# Substitutions in a minibinder against ResA

The target was the thiol-disulfide oxidoreductase ResA from Planctomycetes bacterium Poly30, possibly a single domain of it. All structures and binding effects described here were computed, not measured.

Target sequence: MLPAAGRTVLVDTRGKSHDINATLASGKQVAFVFWQPWCTSCKAEAPVASQAATRFSSELEVIGVVSGPEGSVDEDAMKEALFSWGMTYPSIRDTSMELTNGLGIEGAPTIVIVNPDGSIAYNAHVAPEEWGHRTTQ

Starting design, 80 residues: SPYTPEEEARRRELLDRIEAIVAARERNPSDSALNAYLFDLRSVELDIELVENPEIRRELLAIVREYIRDGEAARAARAQ

Backbone model:
């Protein structure tokens, strides 16, 4: 189940707010894509997640997550990755690690997909073969 | 060198990443930084597992897993 840290308004790296509870209440899934700017396999997953965010925008919201306290992430490297990896979805900094730890995420890359009822639909280190599938779970 | 230039460059890159993670923990020894340290080490471990050369993969896994074990022991000690 999605923890309290994820059932709130999350502020992305550009200062825009994302109300996760409202998104889930609207019947959409939320995909959290955990990444780090130095992570090679995370870079490889970004185009797949971007395509899903674009293609399935009516039933899925994708949010990147960069975990780690202030100073643990090279901010210039993160900004470069946000630009050069072609991510079409916003990312948040989980500086408290509350979302990361609450979801039990032990490393990046990890993709977690949350159902509207807060249950976990998917949790793995690679993108699912079927994103935003309209099939009822 | 028994490795191709590409293999050697990747090996060095992953070693440098491990060293950067270790250095970051030394600068910030807080409890939340310990969780981030282990998260980052586990993330490098995932990249190392994708290294095709089995001798490089074996070497780097041994290194990163030693740091992970040490970090997990430190976290367990703080929880007590």
């Amino acid at each position: 189940m999605l923890p309290a840290a994820g059932r709130t308004v999350l502020v992305d790296t550009r200062g825009k707010s994302h109300d996760i509870n409202a998104t889930l209440a609207s019947g959409k899934q939320v995909a959290f894509v955990f990444w780090q700017p130095w992570c090679t396999s995370c870079k490889a997953e970004a185009p797949v997640a971007s395509q899903a965010a674009t293609r399935f925008s009516s039933e899925l919201e994708v949010i990147g997550v960069v975990s780690g306290p202030e100073g643990s992430v090279d901010e210039d490297a993160m900004k470069e990755a946000l630009f050069s990896w072609g991510m079409t979805y916003p990312s948040i900094r989980d500086t408290s690690m509350e979302l990361t730890n609450g979801l039990g995420i032990e490393g990046a890359p990890t993709i977690v997909i949350v159902n509207p009822d807060g249950s976990i639909a998917y949790n793995a280190h690679v993108a699912p073969e079927e994103w935003g599938h309209r099939t009822t779970q | 060198s028994p490795y191709t230039p590409e293999e050697e460059a990747r090996r060095r890159e992953l070693l440098d990443r491990i060293e950067a993670i270790v250095a970051a923990r030394e600068r910030n020894p807080s409890d939340s930084a310990l969780n981030a340290y282990l998260f980052d080490l586990r993330s490098v471990e995932l990249d190392i597992e994708l290294v095709e050369n089995p001798e490089i993969r074996r070497e780097l896994l041994a290194i990163v897993r030693e740091y992970i074990r040490d970090g997990e022991a430190a976290r367990a000690a703080r929880a007590q």

The binder met the target mainly through helix 2. Its A36 lay against target P69, F39 sat among S67, M97, T100 and the I105–A108 loop, and L46 rested on P109 and H125. Binder S43 and V44 flanked target W38, while D47 and L50 faced the helical residues T40 and S41. From binder helix 1, R10 hydrogen-bonded to target T40 and R17 leaned on W38.

Each trial made one substitution in the parent, the best design up to that point.

## 1. F39D

Binder F39 was nestled among target S67, M97, T100 and I105–A108. Introducing F39D brought a large decline in predicted binding. No reliable placement emerged, probably because a short, charged side chain could not replace a buried hydrophobic ring.

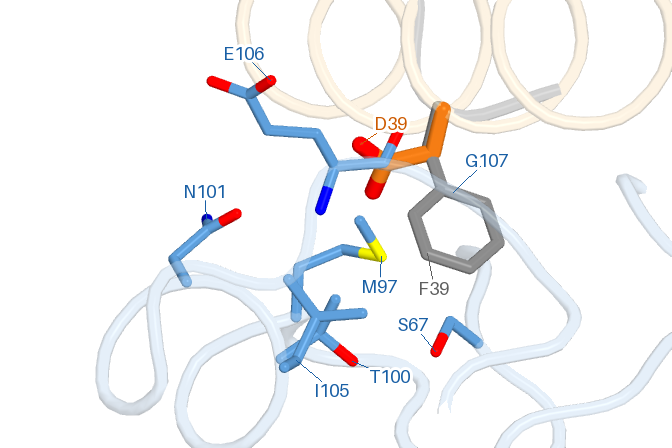
F39D laid onto the parent's pose near target M97, T100 and I105, with the old side chain gray, the new one orange and target residues blue. In every panel, a dashed line is a polar contact in that particular model; some don't hold up in repeat predictions, and the text doesn't count them.

## 2. R17F

Binder R17 leaned on target W38. Predicted affinity after R17F stood below the parent's. Phenylalanine also reached W38, so the contacts did not explain the drop; a rigid ring may have fitted less comfortably.

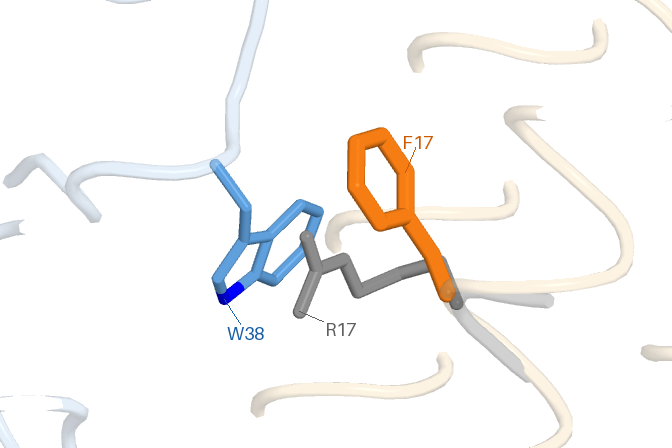
R17F beside target W38.

## 3. S43L

Binder S43 touched target W38 and A108 and hydrogen-bonded to the A108 backbone. Under S43L, the modelled interface became much weaker. The binder's position was left uncertain. Leucine lacked the hydroxyl and probably crowded a narrow gap.

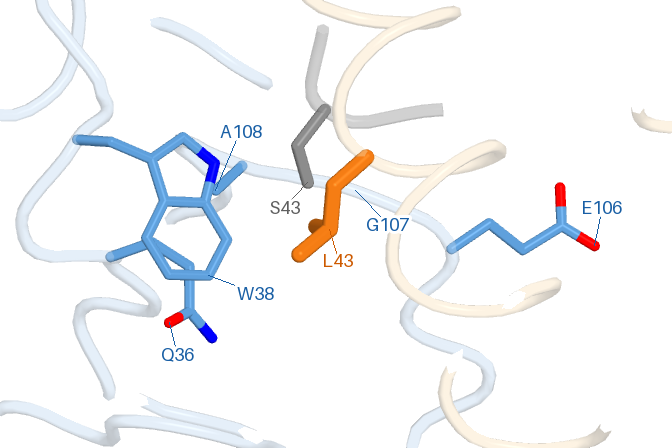
S43L with target W38, G107 and A108.

## 4. D47I

Binder D47 hydrogen-bonded to the backbone of target T40 and S41, and to the S41 side chain. According to the model, D47I likely diminished binding greatly. Isoleucine contacted W38 and C39 but made none of those bonds, presumably leaving the target's polar groups without a partner.

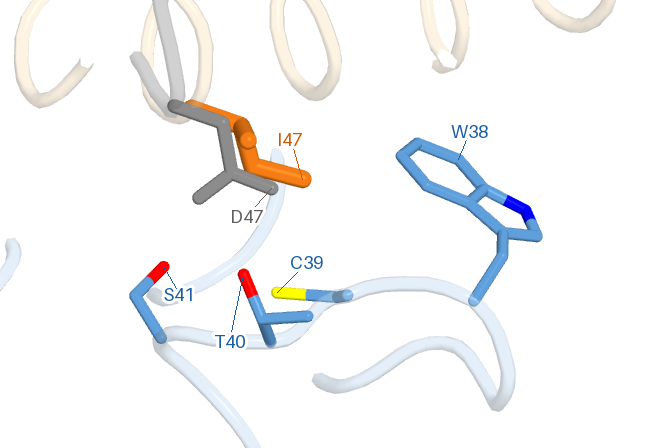
D47I with target W38, C39, T40 and S41.

## 5. F39W

The ring of binder F39 lay between target M97, T100 and the I105–A108 loop. For variant F39W, computed affinity decreased sharply relative to the parent. The complex could not be modelled with confidence, suggesting that the larger indole did not fit the pocket.

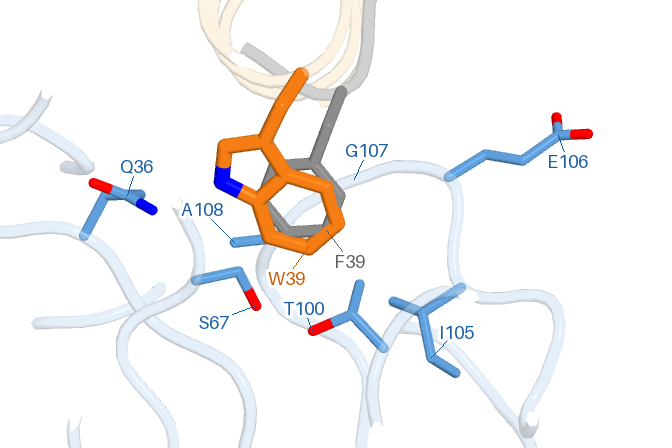
F39W with target S67, T100 and I105–A108.

## 6. F39P

Binder F39 reached the same pocket from within helix 2. Introducing F39P gave a steep decline in predicted binding. Again there was no dependable docking. Proline probably both emptied the pocket and disturbed the helix.

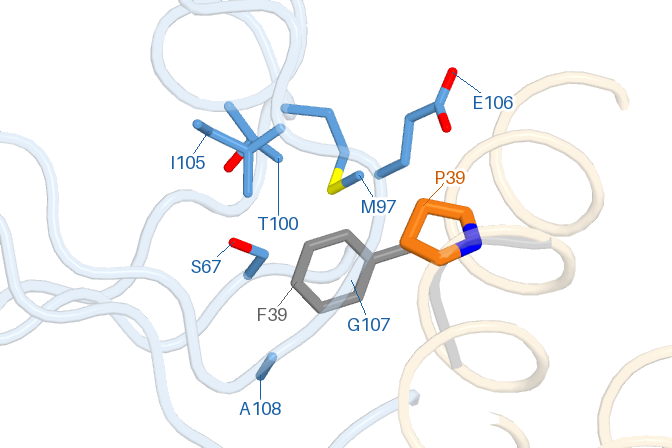
F39P laid onto the parent's pose, with target M97, T100 and I105–A108.

## 7. S43Y

Binder S43 sat by target W38, bonded to the A108 backbone. Expected affinity after S43Y stood far below the parent's. No convincing arrangement was found. Tyrosine retained a hydroxyl, but probably held it too far out, on a ring too bulky for the site.

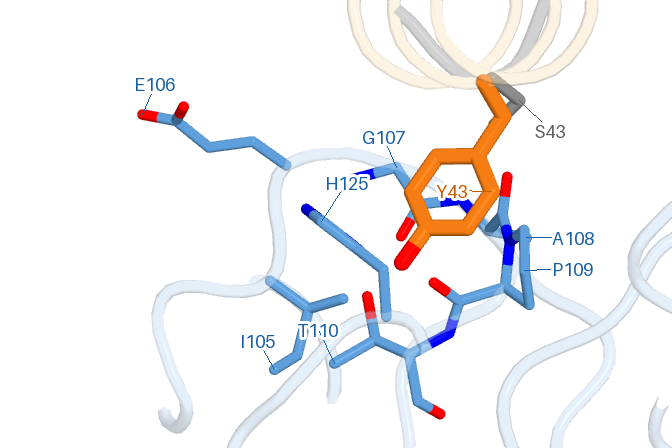
S43Y laid onto the parent's pose near target A108, P109 and H125.

## 8. D40A

Binder D40 only brushed target Q36 and W38. Under D40A, the predicted interface became weaker. Alanine still grazed W38, and binder F39 picked up Q36. These small changes did not account for the loss, though a polar group may have suited this spot.

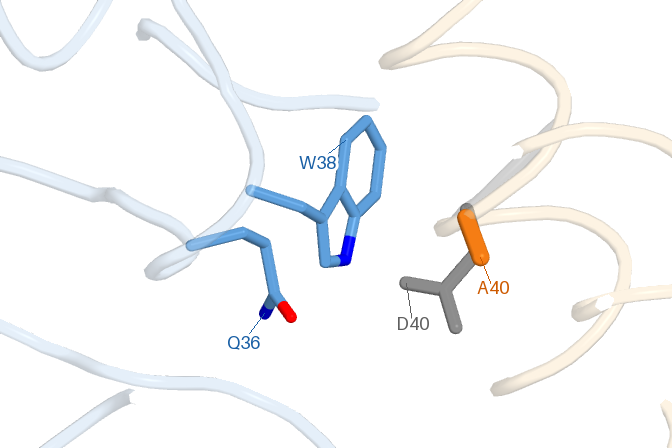
D40A near target Q36 and W38.

## 9. R17Y

Binder R17 extended from helix 1 to target W38. By the model's account, R17Y likely diminished binding substantially. Tyrosine kept that contact, so the cause was unclear, but like phenylalanine it pointed to a poor fit for aromatic rings.

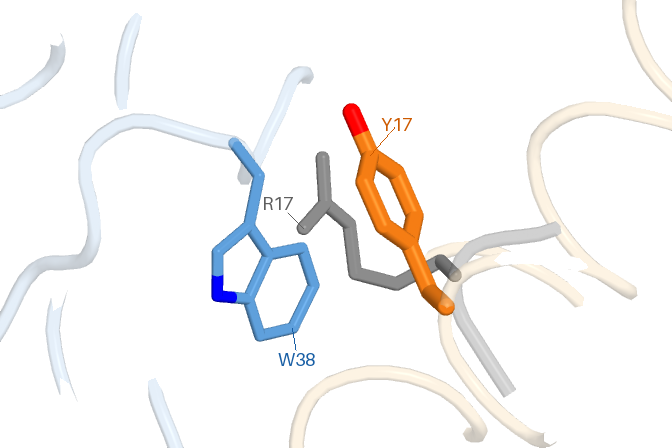
R17Y beside target W38.

## 10. D40P

Binder D40, in helix 2, made light contact with target Q36 and W38. For variant D40P, predicted affinity fell far below the parent's. The contacts resembled those with alanine, including F39 reaching Q36. The heavier penalty therefore probably came from proline straining the helix.

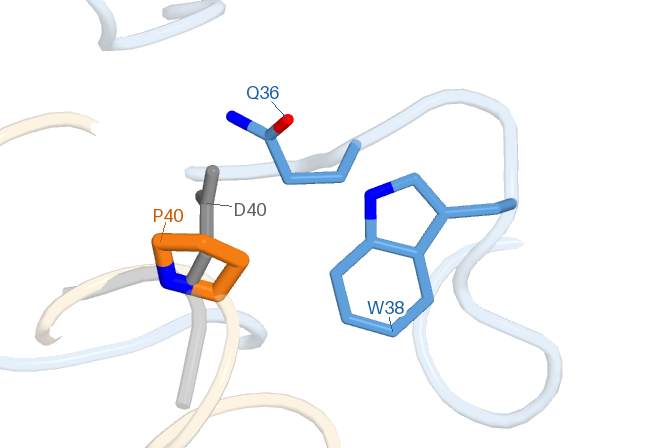
D40P near target Q36 and W38.

## 11. D47Q

Binder D47 was hydrogen-bonded at target T40 and S41. Introducing D47Q improved predicted binding, and this variant became the parent. Glutamine preserved the bonds, added one to the T40 side chain and lay against W38 and C39, although binder F39 lost contact with A108. The longer, neutral amide apparently combined polar pairing with closer packing.

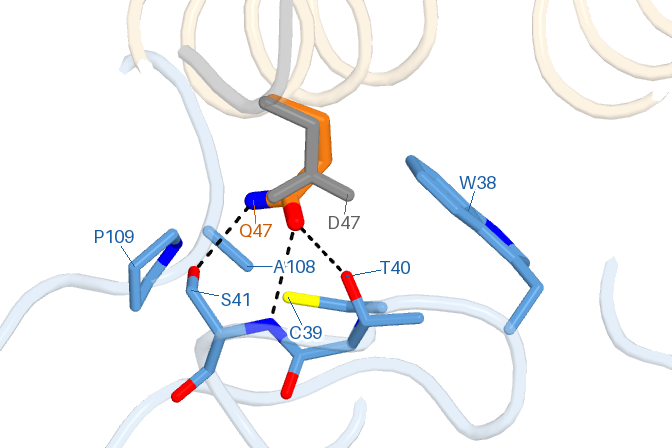
D47Q with target W38, C39, T40 and S41.

## 12. L50Q

In this parent, binder L50 just grazed target S41. Computed affinity after L50Q stood below the parent's. Glutamine held no lasting target contact. Elsewhere, binder F39 regained A108 and R42 met E106, while R10 stopped resting against T40. Leucine may have helped seat this end of the interface.

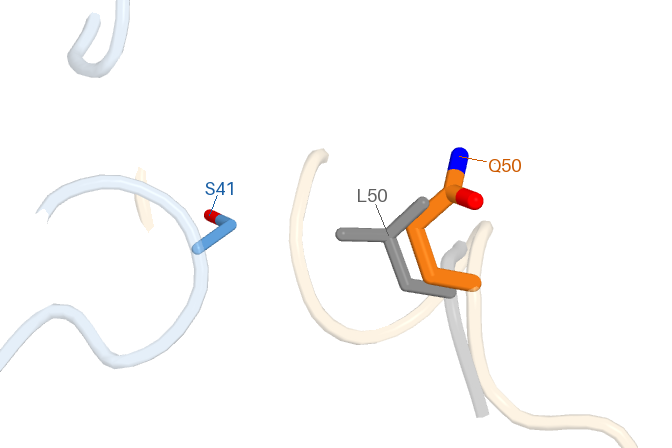
L50Q near target S41.

## 13. V44A

Binder V44 pressed against target W38. Under V44A, the modelled interface became stronger, making this variant, which also held Q47, the new parent. Alanine only skimmed W38. Removing the branched side chain may have relieved crowding, and alanine also generally favors helices.

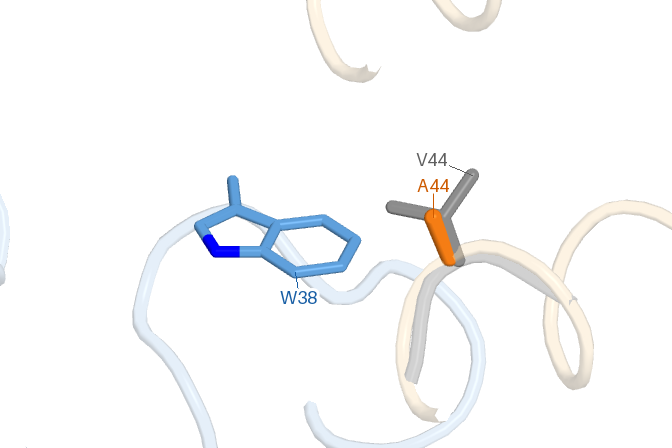
V44A beside target W38.

## 14. R17I

Binder R17 still rested on target W38. According to the model, R17I likely had no appreciable effect on binding, and the parent was kept. Isoleucine maintained the contact, suggesting that an aliphatic surface sufficed without a positive charge.

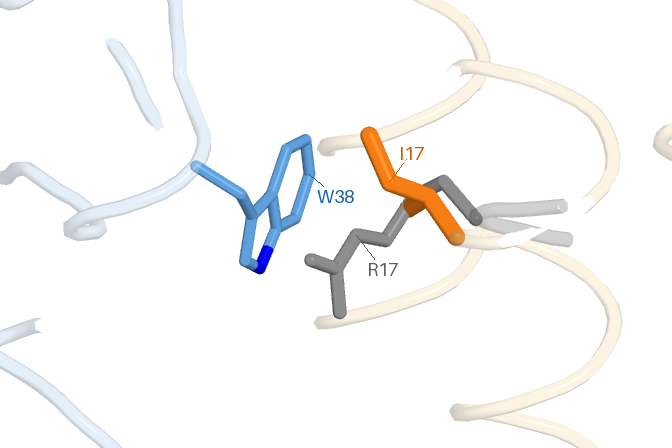
R17I beside target W38.

## 15. A36R

Binder A36 fitted against target P69 and M97. For variant A36R, predicted affinity decreased greatly relative to the parent. Arginine instead hydrogen-bonded to Q36 and S72, while binder F39 lost I105 and Q47 lost its bonds to S41. The long side chain probably shifted the helix, trading central contacts for peripheral ones.

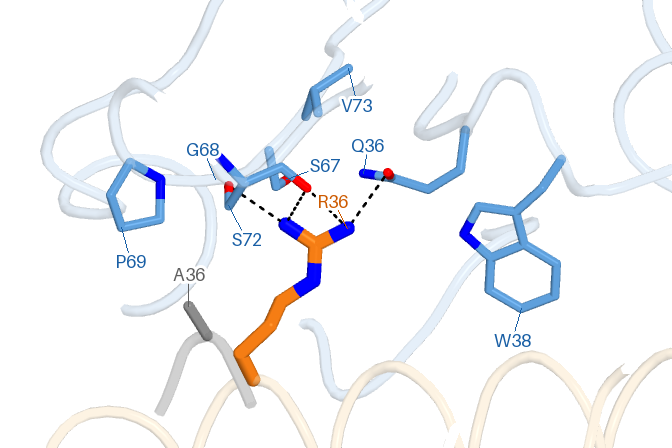
A36R with target Q36, P69 and S72.

## 16. S32V

Binder S32 had no persistent contact with the target. Introducing S32V produced no real shift in predicted binding, so it was not retained. Valine reached target P69, but this contact at the rim apparently added little.

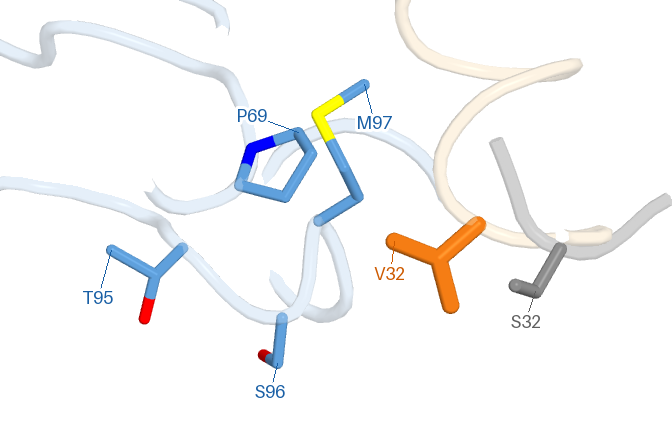
S32V near target P69 and M97.

## 17. A44Q

Binder A44 lay lightly against target W38. Expected affinity after A44Q stood below the parent's. Glutamine made fuller contact with W38, but binder Q47 lost its bond to the S41 backbone. As with valine, extra bulk here seemed to hinder seating.

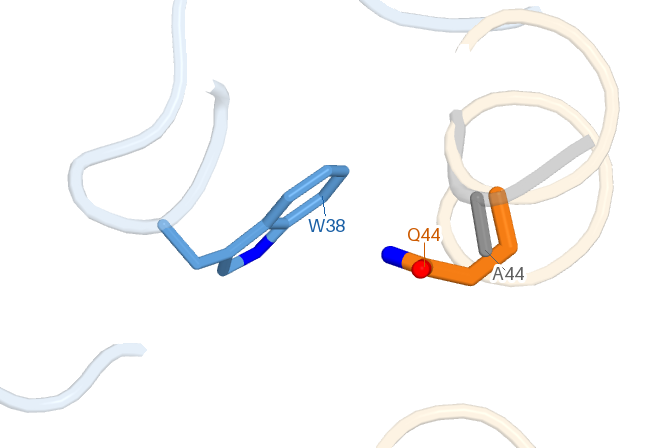
A44Q beside target W38.

## 18. R42E

Binder R42 lay alongside target E106. Under R42E, the predicted interface became much weaker. Glutamate stayed close to E106, putting two negative charges together. Their repulsion likely outweighed a new contact between binder L46 and target G107.

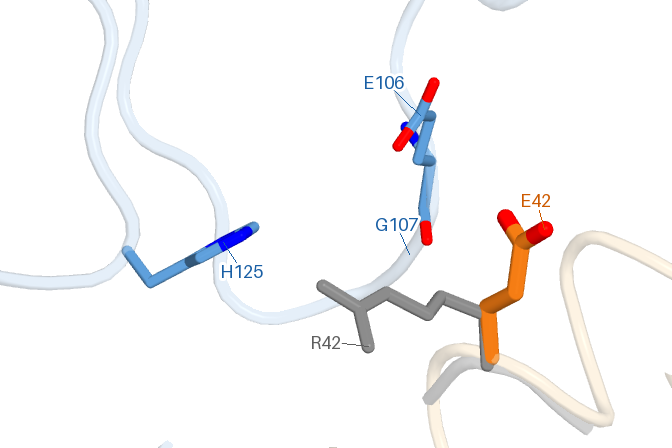
R42E with target E106, G107 and H125.

## 19. R17K

Binder R17 lay across target W38. By the model's account, R17K likely left binding about the same, and the parent stayed. Lysine kept the contact, consistent with this position accepting non-aromatic side chains, charged or not.

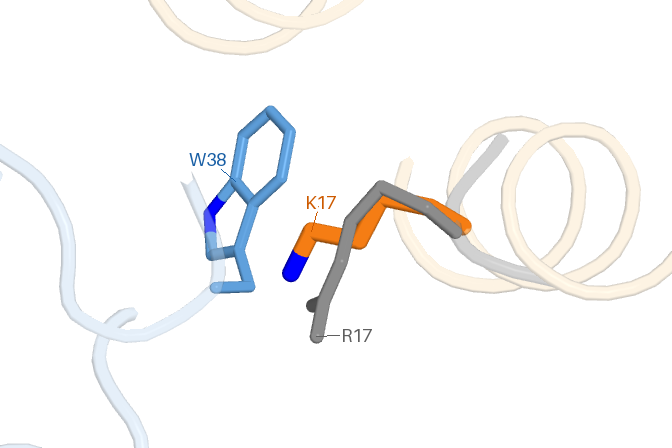
R17K beside target W38.

## The best design and what the target wants

The best design carried D47Q and V44A. It was predicted to bind better than the start, with a confidently modelled interface.

Final sequence: SPYTPEEEARRRELLDRIEAIVAARERNPSDSALNAYLFDLRSAELQIELVENPEIRRELLAIVREYIRDGEAARAARAQ

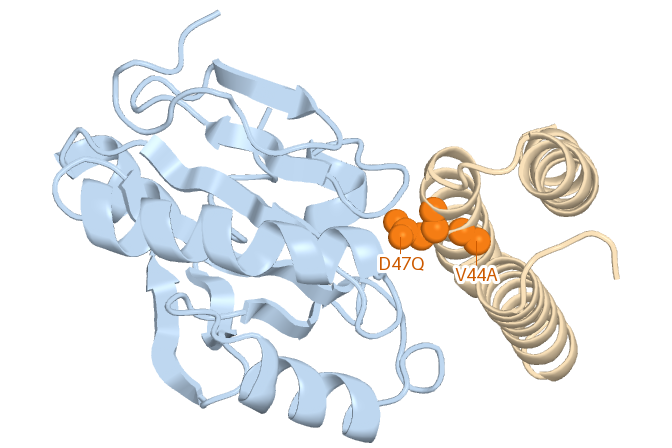
The final complex, with the target pale blue, the binder pale orange and the side chains that differ from the start as orange spheres.

The predictions favor an unbroken helix with phenylalanine at binder position 39, filling the pocket formed by target S67, M97, T100 and I105–A108. Aspartate, proline and even tryptophan fared badly there. At 47 they favor a hydrogen-bonding side chain for target T40 and S41, with glutamine ahead of aspartate and isoleucine far behind.

Small residues are preferred where the helix runs close to the target: alanine at 36 against P69 and M97, serine at 43 for the A108 backbone, and alanine at 44 beside W38. Arginine at 42 suits the acidic target E106. Aspartate at 40 and leucine at 50 are worth keeping despite their faint contacts, while position 17 accepts arginine, lysine or isoleucine. Binder R10 and L46 also contact the target but were not varied.

The computed results argue against bulk at 36, 43 and 44, proline at 39 or 40, aromatic rings at 17 and a negative charge facing target E106.